An arginine juts from one helix of this target, an SCP2 domain-containing protein from Alphaproteobacteria, putting a positive charge beside a broad hydrophobic surface. Our binder is a 65-residue minibinder that lays two helices across that surface. All structures and binding effects here are computed, not measured, and may be mistaken.

The target sequence: MSMMNHTAPAMRPLSGAVQRLACLAVQPILSRVVKRIAARHSSLFARLGPHQTTDYLIDPVELPFALHLRPDPQALLFRAVPRESLPLSGAAIRGPFLLLLELIDSEEDGDAAFFSRDLEISGDTEAVVRLRNALDDVDGSIAEETADLFGPVGRAILARLRRSYSDATKGNMYT

The starting binder: EEERTEEEREERRREFLRLLAEIFFEVARLTGLEGFKKFNPEEYFKNEEEAYLFFFLFFFFRFFA

This is the structural model for those sequences.
Amino acid sequence: MSMMNHTAPAMRPLSGAVQRLACLAVQPILSRVVKRIAARHSSLFARLGPHQTTDYLIDPVELPFALHLRPDPQALLFRAVPRESLPLSGAAIRGPFLLLLELIDSEEDGDAAFFSRDLEISGDTEAVVRLRNALDDVDGSIAEETADLFGPVGRAILARLRRSYSDATKGNMYT
Amino acid sequence: EEERTEEEREERRREFLRLLAEIFFEVARLTGLEGFKKFNPEEYFKNEEEAYLFFFLFFFFRFFA
Repeated sequence: MSMMNHTAPAMRPLSGAVQRLACLAVQPILSRVVKRIAARHSSLFARLGPHQTTDYLIDPVELPFALHLRPDPQALLFRAVPRESLPLSGAAIRGPFLLLLELIDSEEDGDAAFFSRDLEISGDTEAVVRLRNALDDVDGSIAEETADLFGPVGRAILARLRRSYSDATKGNMYT
Repeated sequence: EEERTEEEREERRREFLRLLAEIFFEVARLTGLEGFKKFNPEEYFKNEEEAYLFFFLFFFFRFFA
């Protein structure tokens, strides 16, 4: 037994306390976002059809939490969940934070991001595609509406994030 | 392959923390919170937990309180 521990300390995950604190910190933001989107874009639910009741897990791998989305107008949920206690989901999409943002924010590069080697889709793949298409069909930009909740500061953050994923797409040679 | 994957995950987290630091400085500049020098989070914080605590608490108080 003494020779078998080759998992280095550098592979240690963030503590559960940090995960829970991060969830608490971000939850009010998520709640405002989902309520605003639901109120202004109720047609999203019709576009999802039977997938309204799907529990989606959105997993940006750098964050200490994942996101649980249920786009059901009768049981709407958008919640940060600690990585140590992820819920059951019918569909999951996992990848780097900026790649996931690019998927929902950029039509030019969103198709390439969807087929990226760094993106992992599991469970009901049709549900994931349907969600992405529903978000793409919204007049305007979901990302911009989210940023506008927080005024000029929110818009500045979005501009910085857009620059980041554009730079990653255009000039990166990795692998 | 497993070791390569873990190194990629660690590098992604370091890149993400650098992004959070850049966002922090932009927010600080726009809201008049002065006195912070730009820093590399890998050099400023003792570990990743300290960095995440700092950034998430900062953003929570900025947007919620």

Each step mutates the best design so far, and mutated residues always belong to the binder.

## Step 1: Both helices

Are Arg13 to Leu, Ile23 to Leu, Tyr52 to Ser and Phe60 to Met together a downgrade? Yes, a large predicted one, with no reliable binding pose. In helix 2, Tyr52 packs against the target's Leu14 and Pro64 and hydrogen-bonds to its Glu62 backbone. Serine is probably too short for that, though any of the mutations could contribute.

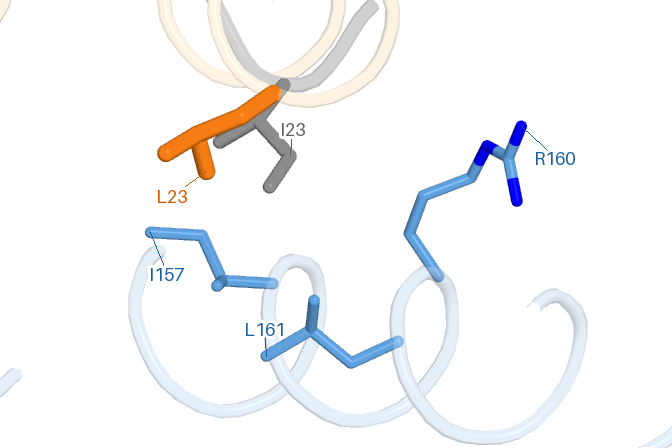
Ile23 to Leu, laid onto the earlier pose, with the old side chain gray, the new one orange, and target Ile157, Arg160 and Leu161 blue. Dashes in these pictures mark polar contacts in a single prediction; only those that persist from model to model count as bonds in the text.

## Step 2: Position 49

If we swap Glu49 to Asp in helix 2, does the binder hold on differently? Yes, it is predicted to hold better, and this becomes the best design so far. Aspartate keeps glutamate's packing on the target's Leu14 and Val18 and its hydrogen bond to the Ser15 backbone, and now packs on Ser15 too. The shorter side chain may fit this loop more snugly, although the binder's Leu53 loses touch with target Val18.

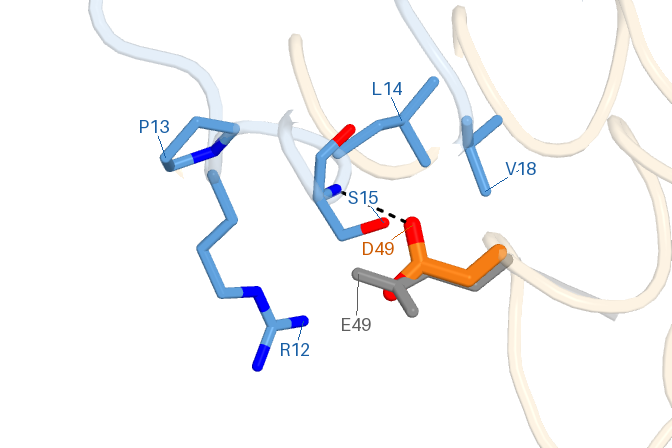
Glu49 to Asp beside target Leu14, Ser15 and Val18.

## Step 3: Aliphatic swaps and a glutamine

How do Arg9 to Gln, Ile23 to Leu, Asp49 to Val and Phe56 to Leu change affinity? They probably lower it sharply, and no convincing complex forms. Valine's side chain cannot make Asp49's hydrogen bond, and leucine lacks the ring that Phe56, in helix 2, sets against the target's Ala22, Pro64 and Phe65. Either could matter.

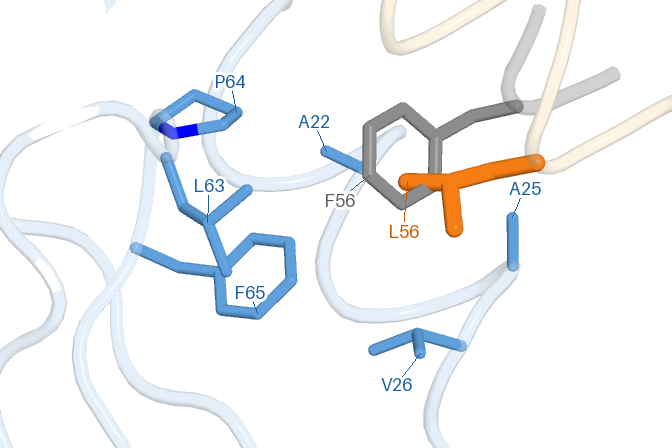
Phe56 to Leu near target Ala22, Pro64 and Phe65.

## Step 4: Aromatics on helix 1

Is a variant with Arg13 to Tyr, Glu22 to Trp, Glu26 to Trp and Glu48 to Ser a stronger binder? No, it is predicted to be far weaker, and its placement is uncertain. Glu22 forms a salt bridge with the target's Arg160, while Arg13 hydrogen-bonds to the backbone of target Arg12. Trading such polar partners for bulky rings plausibly hurts.

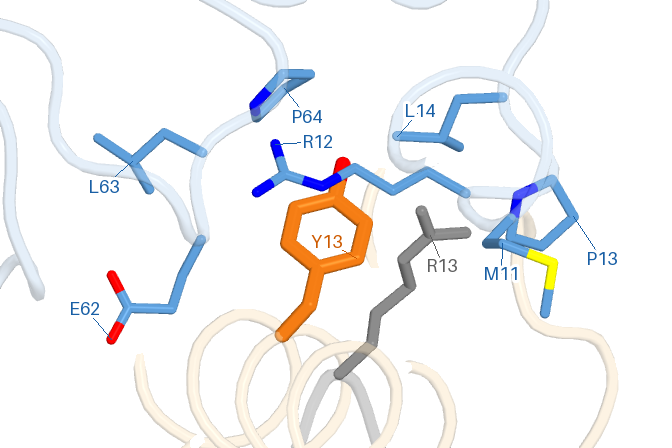
Arg13 to Tyr near target Met11, Arg12 and Glu62.

## Step 5: Charges on helix 1

True or false: Glu10 to Asn, Arg12 to Thr, Glu22 to Arg and Leu30 to Ile strengthen binding. False; predicted binding is much weaker, with no dependable pose. Threonine cannot keep the binder's Arg12 salt bridge to target Asp118, and Arg22 would face target Arg160 with a like charge. Both are reasonable suspects.

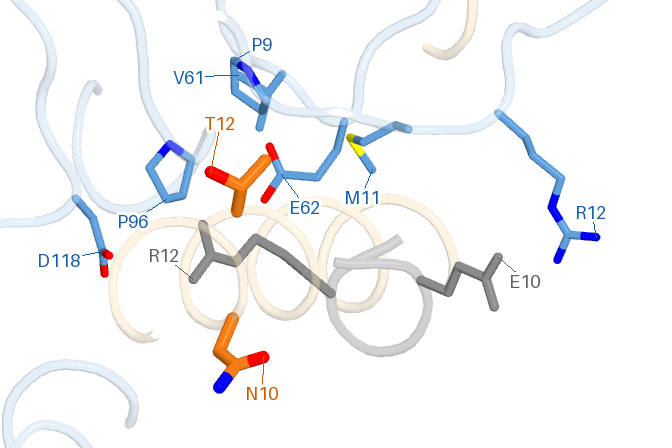
Arg12 to Thr and Glu10 to Asn, laid onto the earlier pose, near target Glu62, Pro96 and Asp118.

## Step 6: Position 30

Would Leu30 to Val hurt how the binder sticks? No, likely no real effect, and we keep leucine. This helix 1 position shifts its packing from the target's Val153 to Pro152, apparently an even trade of hydrophobic contacts.

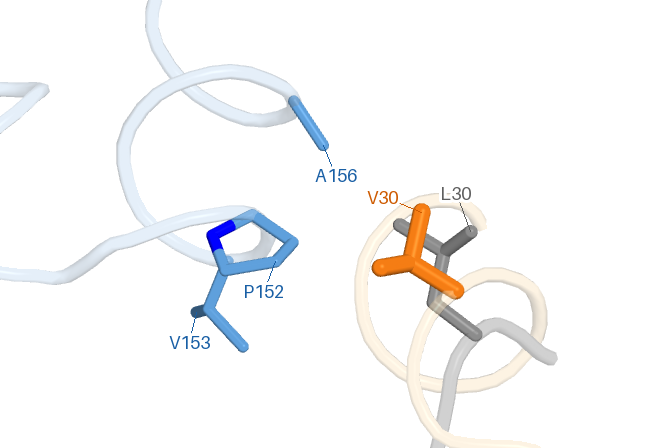
Leu30 to Val beside target Pro152 and Val153.

## Step 7: Scattered positions

Should Arg4 to His, Val27 to Met, Asp49 to Ala and Arg62 to Leu count as a downgrade? Yes, a severe one in the prediction, which finds no trustworthy pose. The variant gives up Arg4's salt bridge to target Asp118 and Asp49's hydrogen-bonding group. It also lengthens Val27, which rests on target Val153 and Ile157, so the blame cannot be assigned.

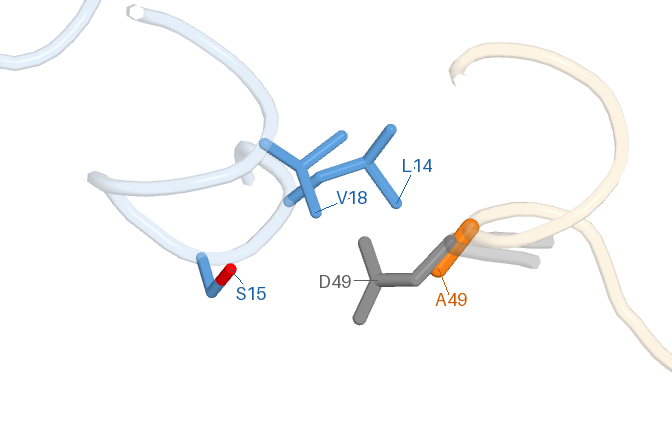
Asp49 to Ala beside target Leu14, Ser15 and Val18.

## Step 8: Position 56

Does swapping Phe56 to Lys alter the binder's grip? Yes, it is expected to lose much of its hold, and it no longer docks convincingly. This time a single mutation is responsible. The target's Ala22, Pro64 and Phe65 offer a nonpolar seat for a flat ring, and a charged lysine would probably pay dearly to shed its water there.

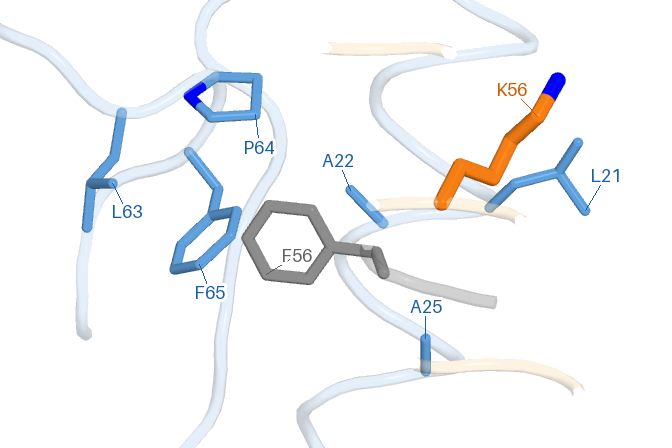
Phe56 to Lys among target Ala22, Pro64 and Phe65.

## Step 9: Around the middle of helix 1

What do Arg12 to Lys, Phe16 to His, Leu19 to Gln and Leu53 to Phe do to affinity? They probably reduce it greatly, leaving the pose unresolved. Phe16 lies against the target's Glu62, Leu63 and Phe97, and Leu19 against its Leu98, Arg160 and Leu161. Making both more polar likely suits this mostly oily patch poorly.

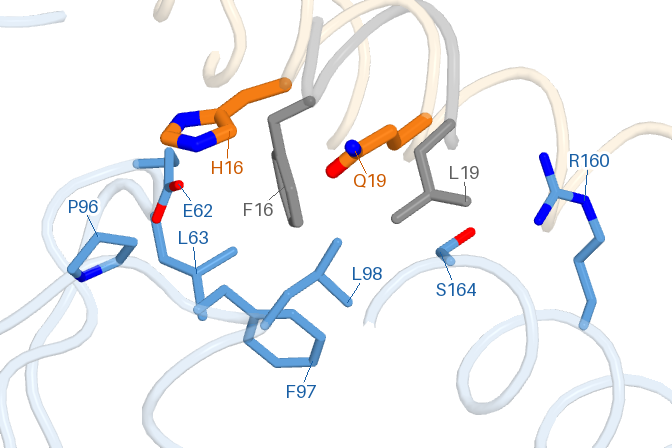
Leu19 to Gln and Phe16 to His, laid onto the earlier pose, near target Leu63, Phe97 and Leu98.

## Step 10: Rings in and out

Do Glu10 to Tyr, Arg12 to His, Phe56 to Ile and Phe60 to Val make a stronger binder? No, a weaker one by prediction. Tyr10 picks up target Met11 and Val60 adds target Val26, but His12 lacks the salt bridge to target Asp118. Ile56 reaches only Ala22 of the ring's former partners, suggesting that hydrophobicity alone may not be enough there.

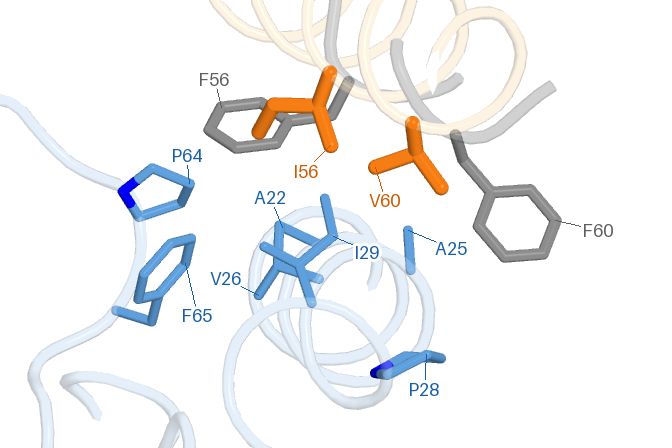
Phe56 to Ile and Phe60 to Val near target Ala22, Ala25, Pro64 and Phe65.

## Step 11: Three phenylalanines

True or false: Glu6 to Ile, Phe16 to Asn, Phe56 to Val and Phe64 to Glu improve binding. False; modelled binding falls steeply, and no clear pose emerges. Three rings disappear together, including Phe64, which covers the target's Pro28, Ile29 and Phe150 from the end of helix 2. A carboxylate seems a poor match for those neighbors.

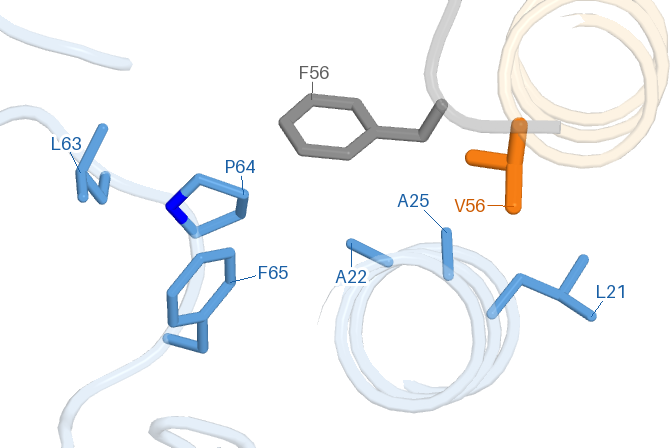
Phe56 to Val near target Ala22, Pro64 and Phe65.

## Step 12: Tryptophan at 49

Would Asp49 to Trp hurt binding? Yes, it is predicted to hurt badly. Tryptophan still hydrogen-bonds to target Ser15 and even reaches Pro64, but the whole pose shifts. The binder's Arg12 loses target Glu62, and its Tyr52 loses target Leu14. The ring appears too large for the spot aspartate fills.

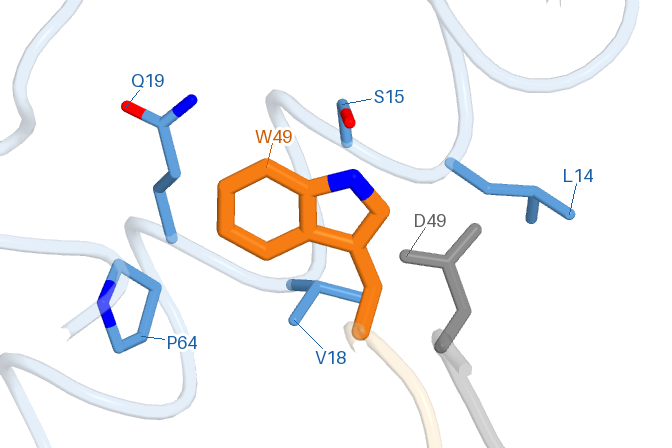
Asp49 to Trp near target Ser15, Val18 and Pro64.

## Step 13: Along helix 1

Is the combination of Glu2 to Lys, Arg4 to Pro, Arg13 to Gln and Ile23 to Val a downgrade? No, it is predicted to be a sideways move, and we leave it behind. Pro4 and Gln13 lose the arginines' target contacts, and Val23 keeps target Ile157 but not Leu161. Meanwhile, Glu22 gains packing on target Arg160 and Asp49 gains a hydrogen bond to target Ser15, which may compensate.

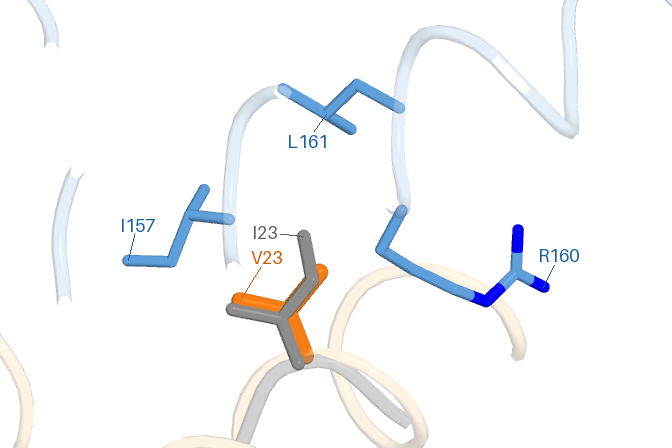
Ile23 to Val beside target Ile157, Arg160 and Leu161.

## Step 14: Smaller side chains

With Glu10 to Asn, Glu26 to Asp, Leu53 to Ala and Phe63 to Leu, does the grip change? Yes, the computed hold improves, and all four carry forward. Glu26 only grazed target Ala156, whereas Asp26 joins Glu22 in a salt bridge to target Arg160. Leu63 keeps the target's Phe150 and Val153 while trading Ile157 for Ile29. Asn10 meets target Met11, and Ala53 eases off target Leu21. The extra salt bridge is an appealing explanation, but it is not tested alone.

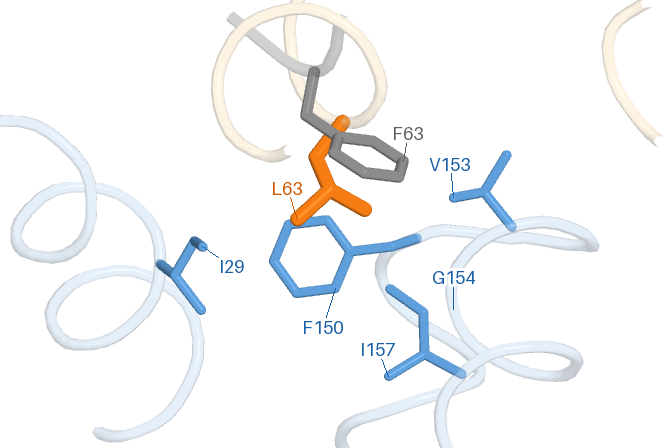
Phe63 to Leu among target Ile29, Phe150, Val153 and Ile157.

## Step 15: Position 48

How does Glu48 to Leu affect affinity? It probably leaves it unchanged, so glutamate stays. Leucine turns a glancing helix 2 contact into packing on target Met11, but the neighboring Asp49 loses target Leu14, perhaps cancelling the gain.

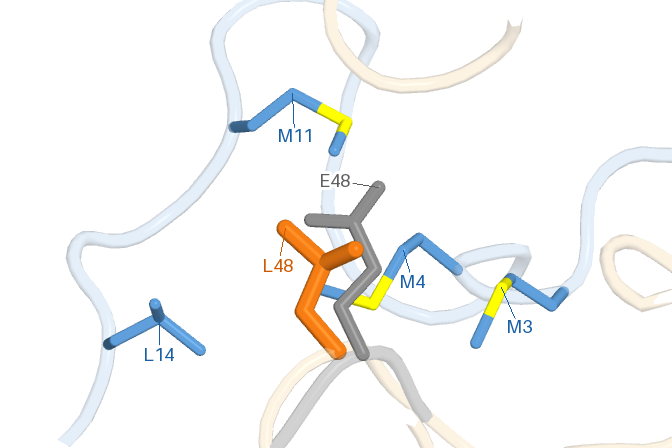
Glu48 to Leu near target Met11 and Leu14.

## Step 16: The N-terminus

Does Glu1 to Pro give a stronger binder? No, the two are predicted to be equivalent, and we keep glutamate. Neither residue makes a lasting target contact from this loose end of the chain.

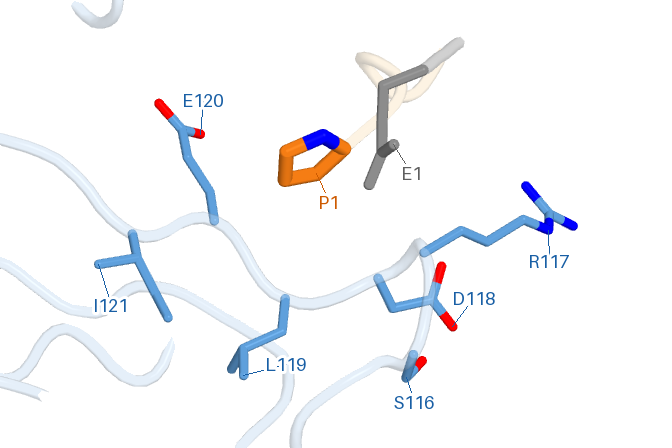
Glu1 to Pro, with target Arg117, Asp118 and Glu120 shown.

## Step 17: Mostly helix 2

True or false: Leu19 to Glu, Asp49 to Asn, Phe56 to Met and Phe60 to Ile tighten binding. False; binding is predicted to be far weaker, without a credible pose. Glu19 would put a charge against target Leu98, and position 56 again loses its ring. In that company, we cannot judge the subtler change at 49.

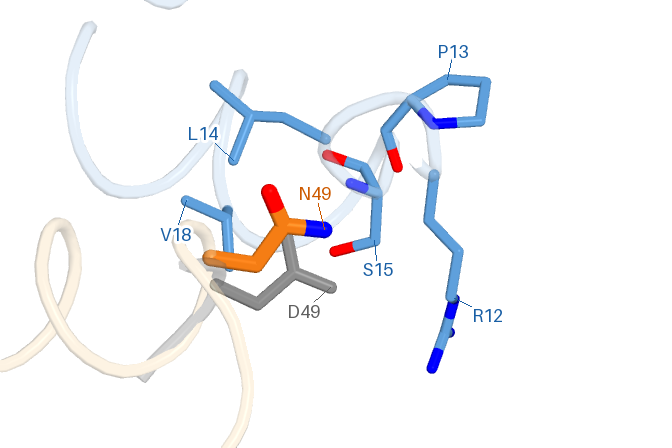
Asp49 to Asn, laid onto the earlier pose, beside target Leu14, Ser15 and Val18.

## Step 18: The edges of the interface

Would Glu2 to Leu, Arg9 to Leu, Leu30 to Val and Phe60 to His hurt binding? No, they are expected to help, and all four are kept. Two helix 1 positions with no steady contact now engage the target's N-terminal stretch, Leu2 at Asn5 and Pro9, and Leu9 at Pro9 and Ala10. His60 packs on target Ala25, as phenylalanine did, and adds a hydrogen bond to its backbone. Val30 keeps target Pro152 but drops Val153. That mutation was neutral on its own earlier, so the gain probably lies among the other three.

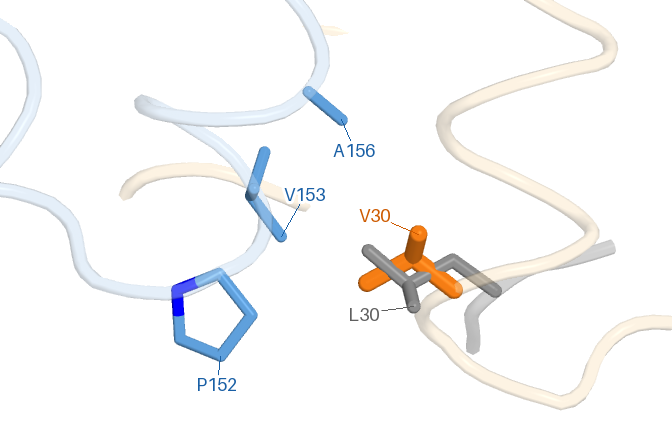
Leu30 to Val beside target Pro152 and Val153.

## What this target wants

The best design overall combines steps 2, 14 and 18. It has a confidently modelled interface and is predicted to bind far better than the starting binder.

Its sequence: ELERTEEELNERRREFLRLLAEIFFDVARVTGLEGFKKFNPEEYFKNEDEAYAFFFLFFHFRLFA

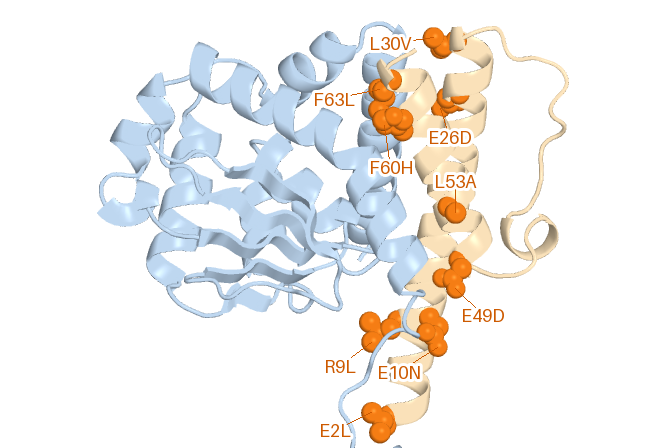
The final complex, with the target pale blue, the binder pale orange and side chains that differ from the start as orange spheres.

The predictions favor a hydrophobic core with polar contacts around it. On helix 2, the clearest preferences are phenylalanine at 56, against the target's Ala22, Pro64 and Phe65, and a compact aspartate at 49, against its Ser15 loop. Tyr52 and His60 pair packing with hydrogen bonds to the target backbone, while Leu63 and Phe64 cover target Ile29 and Phe150.

On helix 1, the favored design keeps Phe16, Leu19, Ile23 and Val27 nonpolar and adds leucines at 2 and 9. Its Arg12 pairs with target Asp118, and its Glu22 and Asp26 with target Arg160. These preferences are less certain, because they come from grouped mutations.

Binder positions 1, 30 and 48 tolerate the swaps tried. The predictions argue most directly against lysine at 56 and tryptophan at 49, and more tentatively against polar residues in the core or breaking the salt bridges at binder positions 12 and 22.